# Nanobody substitutions against a YlbF family regulator

The target is a YlbF family regulator from Verrucomicrobiota.

Target sequence: MDTGLESGPVLEKTIELCEAIVSQPAFAALRRDIDTFMGDNEAMQLYRDVAEKGQELSFKQQSGAGLTLEDISSFEQQRENLLRNNVARAFIEAQQQLNRVQQNVTRYINKTFELGRVPGPEDFGSCGPECSCGG

Starting nanobody, numbered sequentially along the chain: QVQLQESGGGLVQPGGSLRLSCAASGFIFIFSLMSWVRQAPGKGLEVVSDIIYNPDNAYYADSVRGRFTISRDNAKNTLYLQMNSLKPEDTAVYYCAKGPVIIDDGLTDYRGPGTQVTVSS

Modelled complex:
């Protein structure tokens, strides 16, 4: 169903936004880091192992058993080992940067729907666009 | 903010099938490890399956291997779990989870509220 809001000028500006994202000097580097990770089975397995171990420890905590110092220490050592892998670390950092870009775009779009007008910096409370607080 | 919302649970007879869905937002879905975990009454949570990027990297717990299939639709930011040949032992609340997981109370920030699956005759 075509409402007009999702086509024409909005689509045109959406494509321009995508062009702005991919044209940023750092973007190609972030994409390369992600692609390198996706082709590196060792880095991917380290990432999976940490994620699965974290889920296991979360299950233990939710069951009311609590986490021992050994549980916490072992997990943190495993995380540190993952972050010493340059391919995995670069992937995690690229993920975070791209998430931040997506969150900022979404924030402006959501505020536009809320206000019914284009937001300025003051519409985001006292924190501004660089702040991580909710608002 | 990471948001995950499961759906598709219900009551089914042994041998039946269900398909769970998880709508995801607030992060780059395509590059995230996504997981299904479950908690049966009175039991700890079990990682049922996870997937990094594509199906060739899927993991399955031994208890579900061959019966369950994890998949993702990156265009819709949606994770799926196809559950076939269901057994009473599969009765649990099923949660969608995003990796990496950080140990603390923040785990609830990376899991949805869950959907109940009940398998009984």
């Amino acid at each position: 169903m075509d409402t007009g809001l999702e086509s024409g000028p909005v689509l045109e500006k959406t494509i321009e936004l995508c062009e702005a994202i991919v044209s940023q000097p750092a973007f190609a580097a972030l994409r390369r880091d992600i692609d390198t990770f996706m082709g590196d089975n060792e880095a991917m397995q380290l990432y999976r192992d940490v994620a699965e171990k974290g889920q296991e420890l979360s299950f233990k905590q939710q069951s009311g058993a609590g986490l021992t110092l050994e549980d916490i220490s072992s997990f943190e050592q495993q995380r540190e080992n993952l972050l010493r892998n340059n391919v995995a670390r670069a992937f995690i950092e690229a993920q975070q940067q791209l998430n931040r870009v997506q969150q900022n775009v979404t924030r402006y779009i959501n505020k536009t729907f809320e206000l019914g007008r284009v937001p300025g910096p003051e519409d985001f409370g006292s924190c501004g666009p660089e702040c991580s607080c909710g608002g | 903010q990471v948001q995950l919302q499961e759906s598709g649970g219900g009551l089914v007879q042994p041998g039946g099938s269900l398909r769970l869905s998880c709508a995801a937002s607030g992060f780059i879905f395509i590059f995230s490890l996504m997981s299904w975990v479950r908690q049966a009454p009175g039991k700890g949570l079990e990682v049922v399956s996870d997937i990094i990027y594509n199906p060739d990297n899927a993991y399955y717990a031994d208890s579900v291997r061959g019966r369950f299939t994890i998949s993702r639709d990156n265009a819709k930011n949606t994770l799926y779990l196809q559950m076939n040949s269901l057994k009473p032992e599969d009765t649990a609340v099923y949660y969608c989870a995003k990796g990496p997981v950080i140990i603390d109370d923040g785990l609830t920030d990376y899991r949805g509220p869950g959907t109940q699956v009940t398998v009984s005759s």

None of these binders has been made or tested, so all structures and outcomes are computed predictions.

## I52D

Problem: Is complex formation with the target favoured or disfavoured by I52D in the binder's CDR2?

Solution: Strongly disfavoured, the prediction says. I52 rests against target M44 and R48, whereas the aspartate variant finds no reliable binding pose. A charged group probably suits the nonpolar parts of these side chains poorly. The starting design stays.

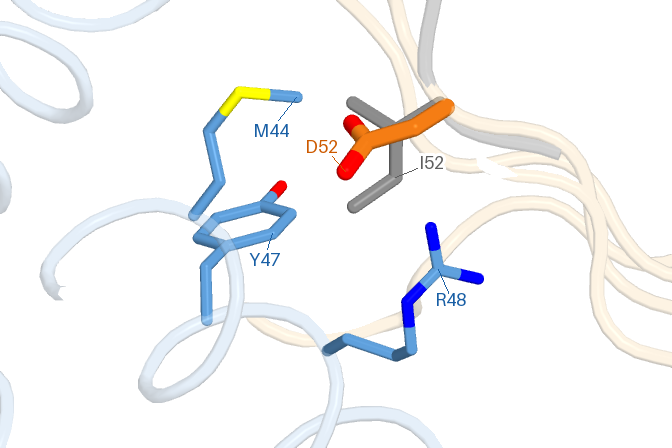
I52D laid onto the earlier pose near target M44, Y47 and R48, with the old side chain gray, the new one orange and target residues blue. Each close-up shows one of several predicted models, with close polar atoms joined by dashes; a bond that most other predictions lack is treated as absent in the text.

## I52Y+Y53M

Problem: True or false: I52Y+Y53M in CDR2 would boost the binder's affinity for the target.

Solution: False; predicted affinity falls sharply. Beforehand, I52 touches target M44 and R48, and Y53 touches target M38. Afterwards, no convincing pose emerges. Tyrosine may be too bulky at 52, though either substitution could be responsible. Both are dropped.

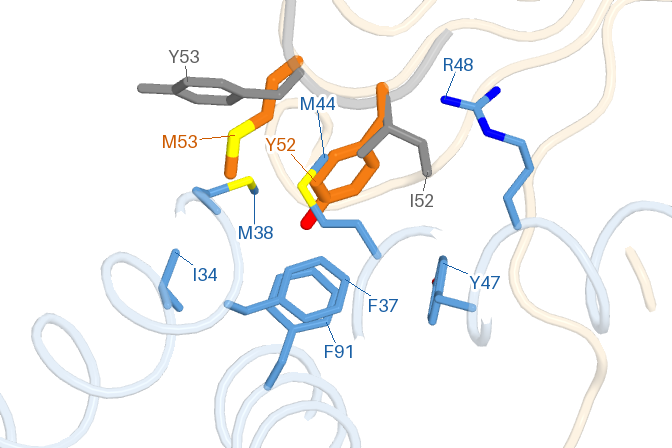
I52Y+Y53M laid onto the earlier pose near target F37, M38, M44 and R48.

## I28Q+Y53K

Problem: Would the I28Q+Y53K variant, altered in CDR1 and CDR2, be a stronger or a weaker candidate for binding?

Solution: Neither; it is modelled as about equivalent. Q28 hydrogen-bonds to target Q102 but gives up isoleucine's contacts with L98 and N99. K53 still touches target M38 and adds a salt bridge to D35. The polar gains may offset the lost packing, and the starting design remains.

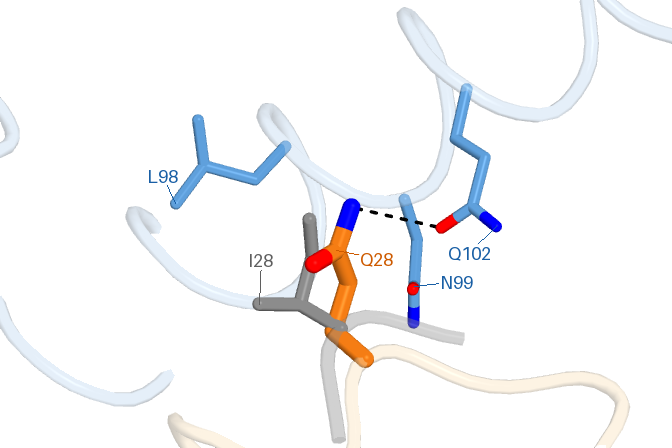
I28Q beside target L98, N99 and Q102.

## I103A

Problem: Any binding penalty from I103A in CDR3?

Solution: None is predicted, and no bonus either. I103 has no consistent target contact here, so trimming it probably costs little. A103 makes a backbone hydrogen bond to target R79 without evident benefit, and is not kept.

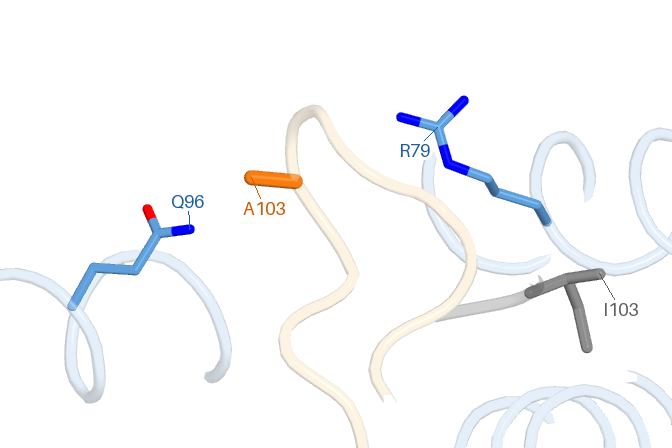
I103A near target R79 and Q96, with the old binder laid onto the new pose.

## I28Y+Y53N

Problem: Suppose I28Y+Y53N goes into CDR1 and CDR2. Would that be an upgrade for binding?

Solution: No, the prediction is more of a wash. Of isoleucine's target partners L98, N99 and Q102, Y28 keeps only N99, while N53 touches target M38 as tyrosine does. The contacts do not explain why the losses cost so little. Neither substitution is retained.

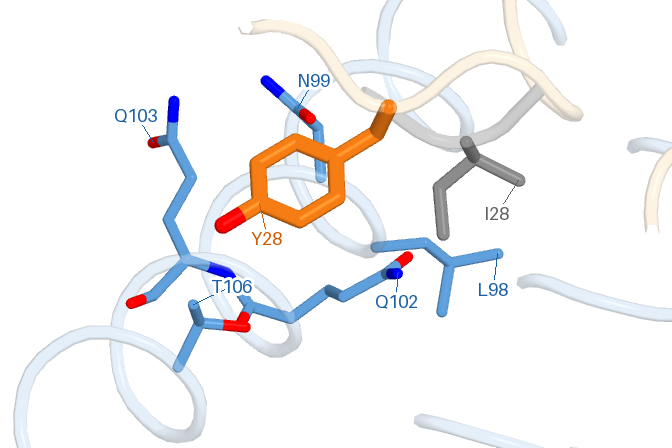
I28Y beside target L98, N99, Q102 and Q103.

## I28V

Problem: Would you expect I28V in CDR1 to destabilise the binder–target complex?

Solution: No, the complex is predicted to be stabilised. Valine preserves the packing against target L98, N99 and Q102 and the backbone hydrogen bond to N99. Elsewhere, binder V47, I52 and D109 gain contacts with target E52, F37 and S58, respectively. The smaller branched side chain may let the binder settle more snugly. This becomes the best design so far.

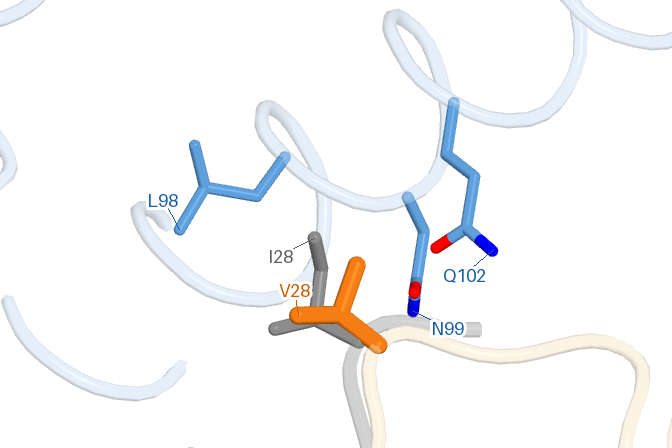
I28V beside target L98, N99 and Q102.

## A97K+D109K

Problem: With V28 in place, is complex formation favoured or disfavoured by A97K+D109K in CDR3?

Solution: Heavily disfavoured, as modelled. K97 touches target Q55 as alanine does, but K109 loses aspartate's contact with target S58. Binder L33 also parts from target R48 and A51, and binder P100 from A51. The long, positive side chains may push the surfaces apart. The pair is discarded.

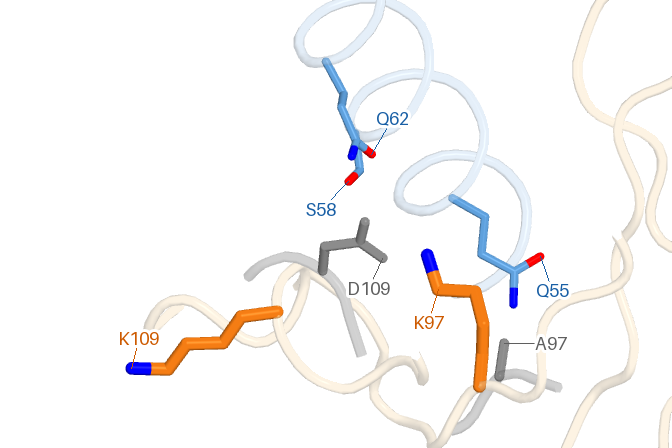
A97K+D109K near target Q55, S58 and Q62.

## I52E+D109E

Problem: True or false: I52E+D109E, in CDR2 and CDR3, would raise affinity.

Solution: False; computed affinity drops steeply. In the best design so far, I52 nestles against target F37, M38 and M44, and D109 meets target S58. The variant has no dependable pose and is set aside. As with I52D, charge beside a hydrophobic patch is a plausible cause, although D109E may contribute.

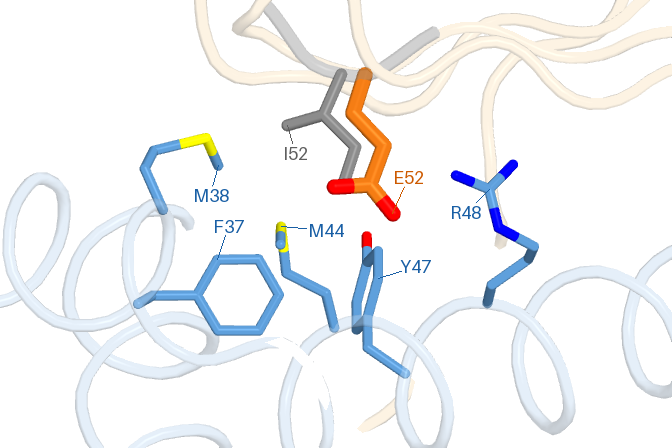
I52E near target F37, M38, M44 and R48.

## I52Y+L107S

Problem: Would I52Y+L107S, in CDR2 and CDR3, make a stronger or a weaker candidate?

Solution: Much weaker, by prediction. I52 ordinarily lies against target F37, M38 and M44, and L107 against target L57 and F75, but this variant cannot be placed with confidence. Crowding at 52, lost hydrophobic packing at 107, or both could account for it. Neither is kept.

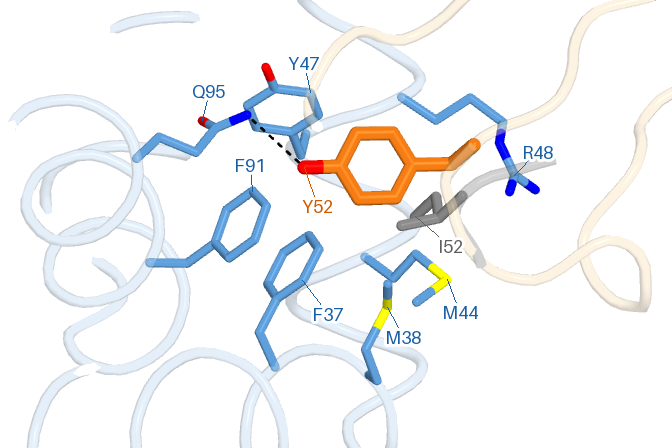
I52Y near target F37, M38, M44 and F91.

## V101N+I103L

Problem: Any binding penalty from V101N+I103L in CDR3?

Solution: None; it is a predicted bonus. In the best design so far, I103 touches target Q96. L103 also reaches target I92 and E93, and both it and binder D104 gain backbone hydrogen bonds to target R79, although some packing is lost elsewhere. Position 101 has no lasting contact before or after. Leucine's shape may seat the loop better, but an indirect effect of N101 cannot be excluded. Both join V28 in the best design so far.

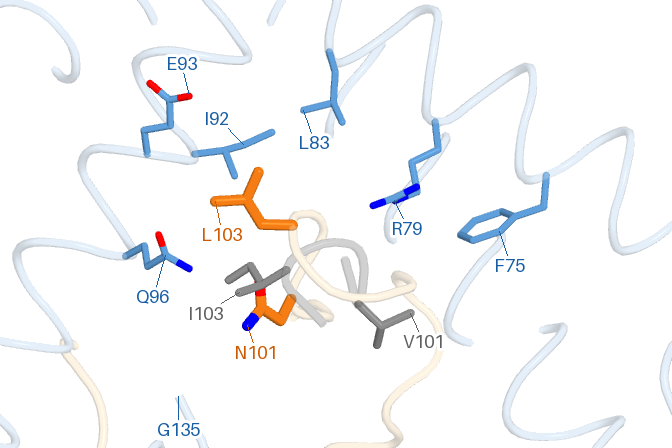
V101N+I103L near target R79, I92, E93 and Q96.

## L103F

Problem: Suppose L103F is swapped into CDR3. Would that be an upgrade for binding?

Solution: No, a predicted downgrade. Phenylalanine keeps leucine's packing partners and adds target L83 and R89, but the backbone hydrogen bonds from binder positions 103 and 104 to target R79 disappear. The larger ring may displace the loop, so L103 stays.

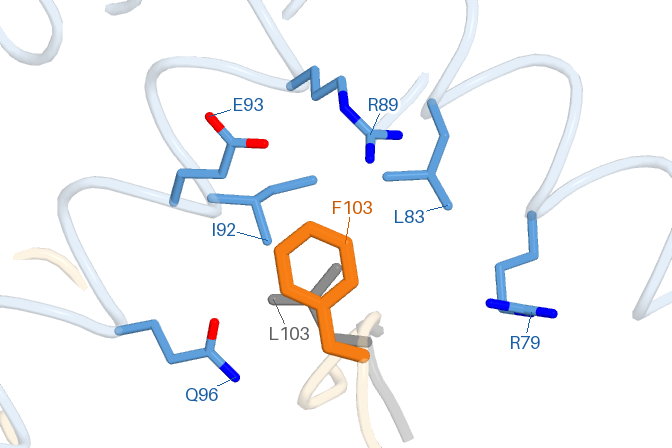
L103F among target R79, L83, R89, I92, E93 and Q96.

## N57M+D109Y

Problem: Would you expect N57M+D109Y, in CDR2 and CDR3, to destabilise the complex?

Solution: Yes, the modelled complex is greatly destabilised. M57 retains asparagine's contacts with target M44 and R48. Y109 trades a hydrogen bond to target Q62 for one to Q55 and lies along A51, G54 and S58. Meanwhile, binder S35 loses its hydrogen bond to target Q55, and binder L107 leaves target G54. The ring may disturb its neighbours, though its effect is not isolated. Both substitutions are dropped.

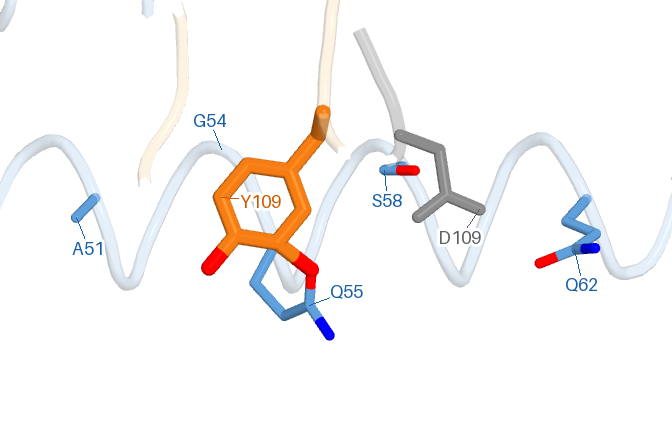
D109Y beside target A51, G54, Q55, S58 and Q62.

## Y59W

Problem: Is complex formation favoured or disfavoured by Y59W in CDR2?

Solution: Disfavoured in the prediction. Either ring leans on target R48, and binder I102 even gains a contact with target V50, so the contacts leave the decline unexplained. The binder keeps Y59.

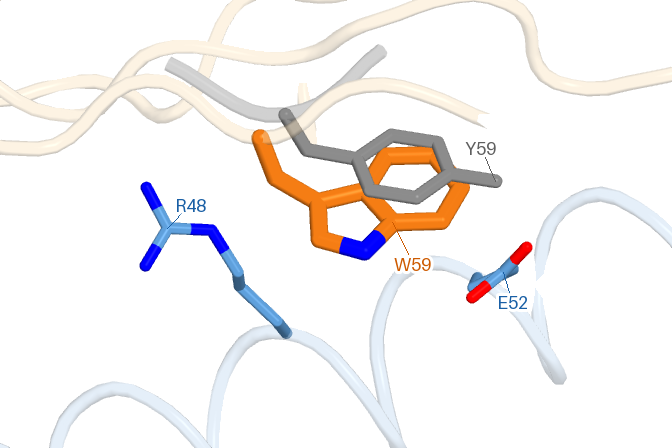
Y59W beside target R48 and E52.

## Y53F

Problem: True or false: Y53F in CDR2 would boost affinity.

Solution: True, predicted affinity goes up. Tyrosine touches only target M38, while phenylalanine also reaches F37, M44 and F91. Removing the hydroxyl probably lets the ring sit deeper in this hydrophobic patch, even as binder I52 and N57 give up contacts with target M38 and M44, respectively. F53 joins the best design so far.

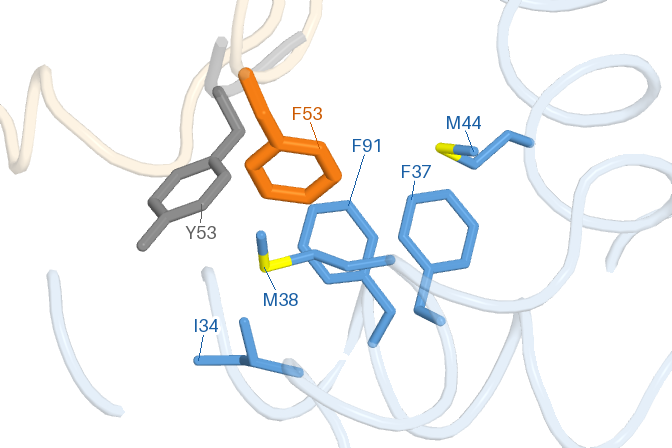
Y53F among target I34, F37, M38, M44 and F91.

## N54S

Problem: Would the CDR2 variant N54S be a stronger or a weaker candidate?

Solution: Neither; its computed binding is about the same. Neither asparagine nor serine engages the target consistently, which probably explains the tolerance. N54 stays.

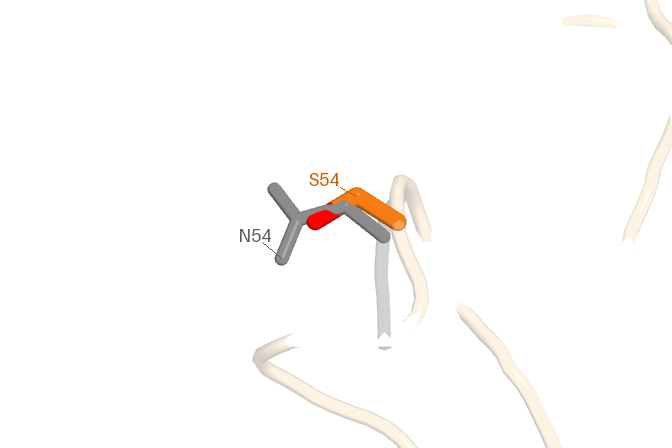
N54S, with no target residue close enough to be drawn.

## I52Q+L103G

Problem: Any binding penalty from I52Q+L103G, in CDR2 and CDR3?

Solution: Yes, a large one is predicted. Q52 keeps isoleucine's contact with target M44 but loses R48. G103 only grazes target I92 and Q96, where leucine packs against both and E93. Binder F53 also loses target M44. Reduced nonpolar packing in both loops, and perhaps glycine's flexibility, may be responsible. The pair is discarded.

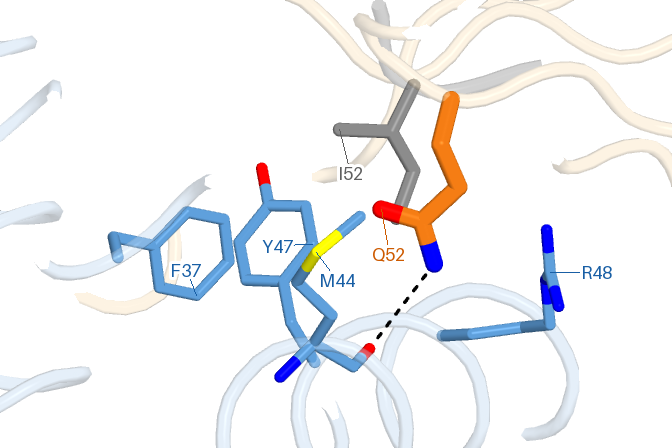
I52Q near target F37, M44, Y47 and R48.

## F31I

Problem: Suppose CDR1 takes F31I. Would that be an upgrade for binding?

Solution: No, it is modelled as a wash. Isoleucine preserves the packing against target I34 and L98 and the backbone hydrogen bond to Q95, which it now also rests against. An aromatic ring seems unnecessary here, but without a gain F31 remains.

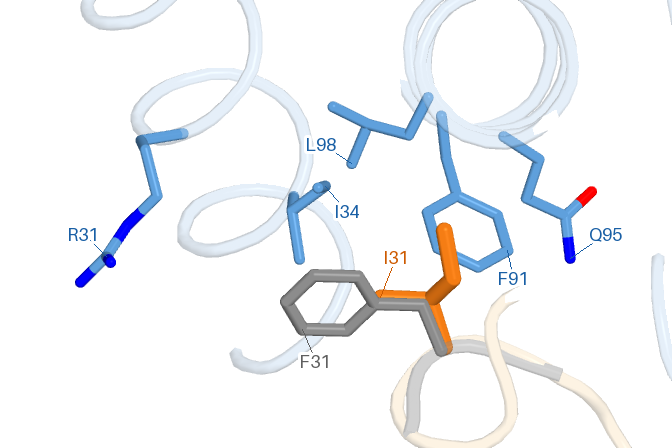
F31I near target I34, F91, Q95 and L98.

## I52M+F53L

Problem: Would you expect I52M+F53L in CDR2 to destabilise the complex?

Solution: Yes, severely, according to the prediction. M52 leaves target R48 and spreads over F37, M38, M44 and F91, the patch that binder F53 otherwise covers. L53 touches only target M38, and binder V28 and Y59 lose target L98 and E52, respectively. Both new residues are hydrophobic, which suggests that shape matters too. Neither is carried forward.

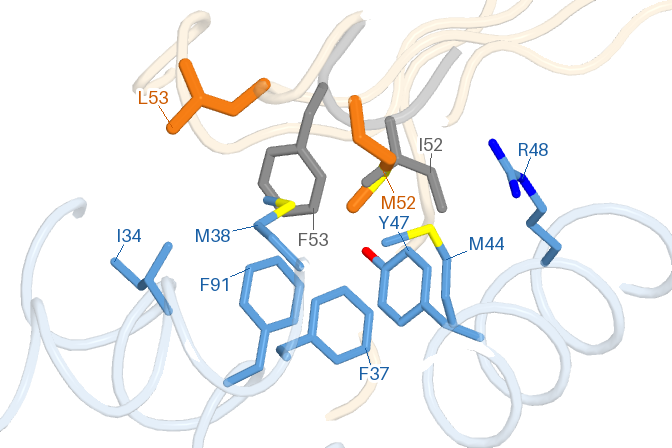
I52M+F53L among target F37, M38, M44, R48 and F91.

## I28V+Y53F+V101N+I103L

The best design overall carries I28V+Y53F+V101N+I103L. It has a confidently modelled interface and is predicted to bind far better than the start.

Final sequence: QVQLQESGGGLVQPGGSLRLSCAASGFVFIFSLMSWVRQAPGKGLEVVSDIIFNPDNAYYADSVRGRFTISRDNAKNTLYLQMNSLKPEDTAVYYCAKGPNILDDGLTDYRGPGTQVTVSS

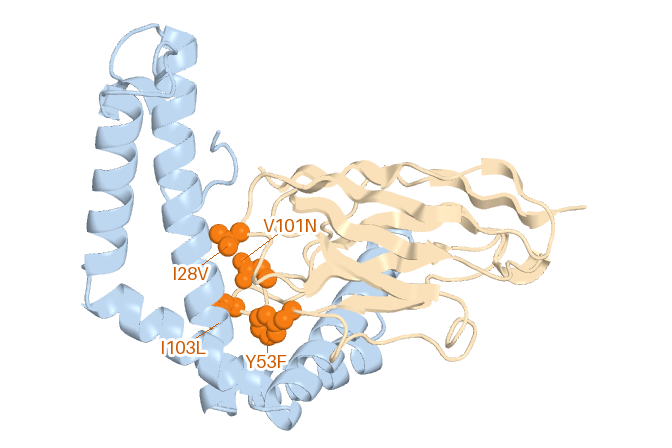
The whole final complex, with the target pale blue, the binder pale orange and the side chains that differ from the start as orange spheres.

## What does this target want from a binder?

In CDR2, the predictions favour isoleucine at 52, against target M44 and R48, and phenylalanine at 53, against target F37, M38, M44 and F91. Every design that replaces I52 fares far worse, although only I52D tests the position alone. Nearby, binder D50 forms a salt bridge with target R48, and binder Y59 packs against the same arginine.

In CDR1, they favour a small branched valine at 28, facing target L98, N99 and Q102. Either phenylalanine or isoleucine serves at 31.

In CDR3, they favour leucine at 103, introduced together with N101, and a loop whose backbone hydrogen-bonds to target R79. Hydrophobic I102 and L107 extend the binder's packing along the target's helices. From the framework, Q39, L45 and R111 cover target F59.

The predictions argue against negative charge at binder position 52 and the larger rings of F103 and W59. Paired substitutions also suggest caution with lysine at 97, glycine at 103, serine at 107 and replacements for D109. Extra contacts alone do not ensure better predicted binding, which seems to depend on side chains that fit without disturbing their neighbours.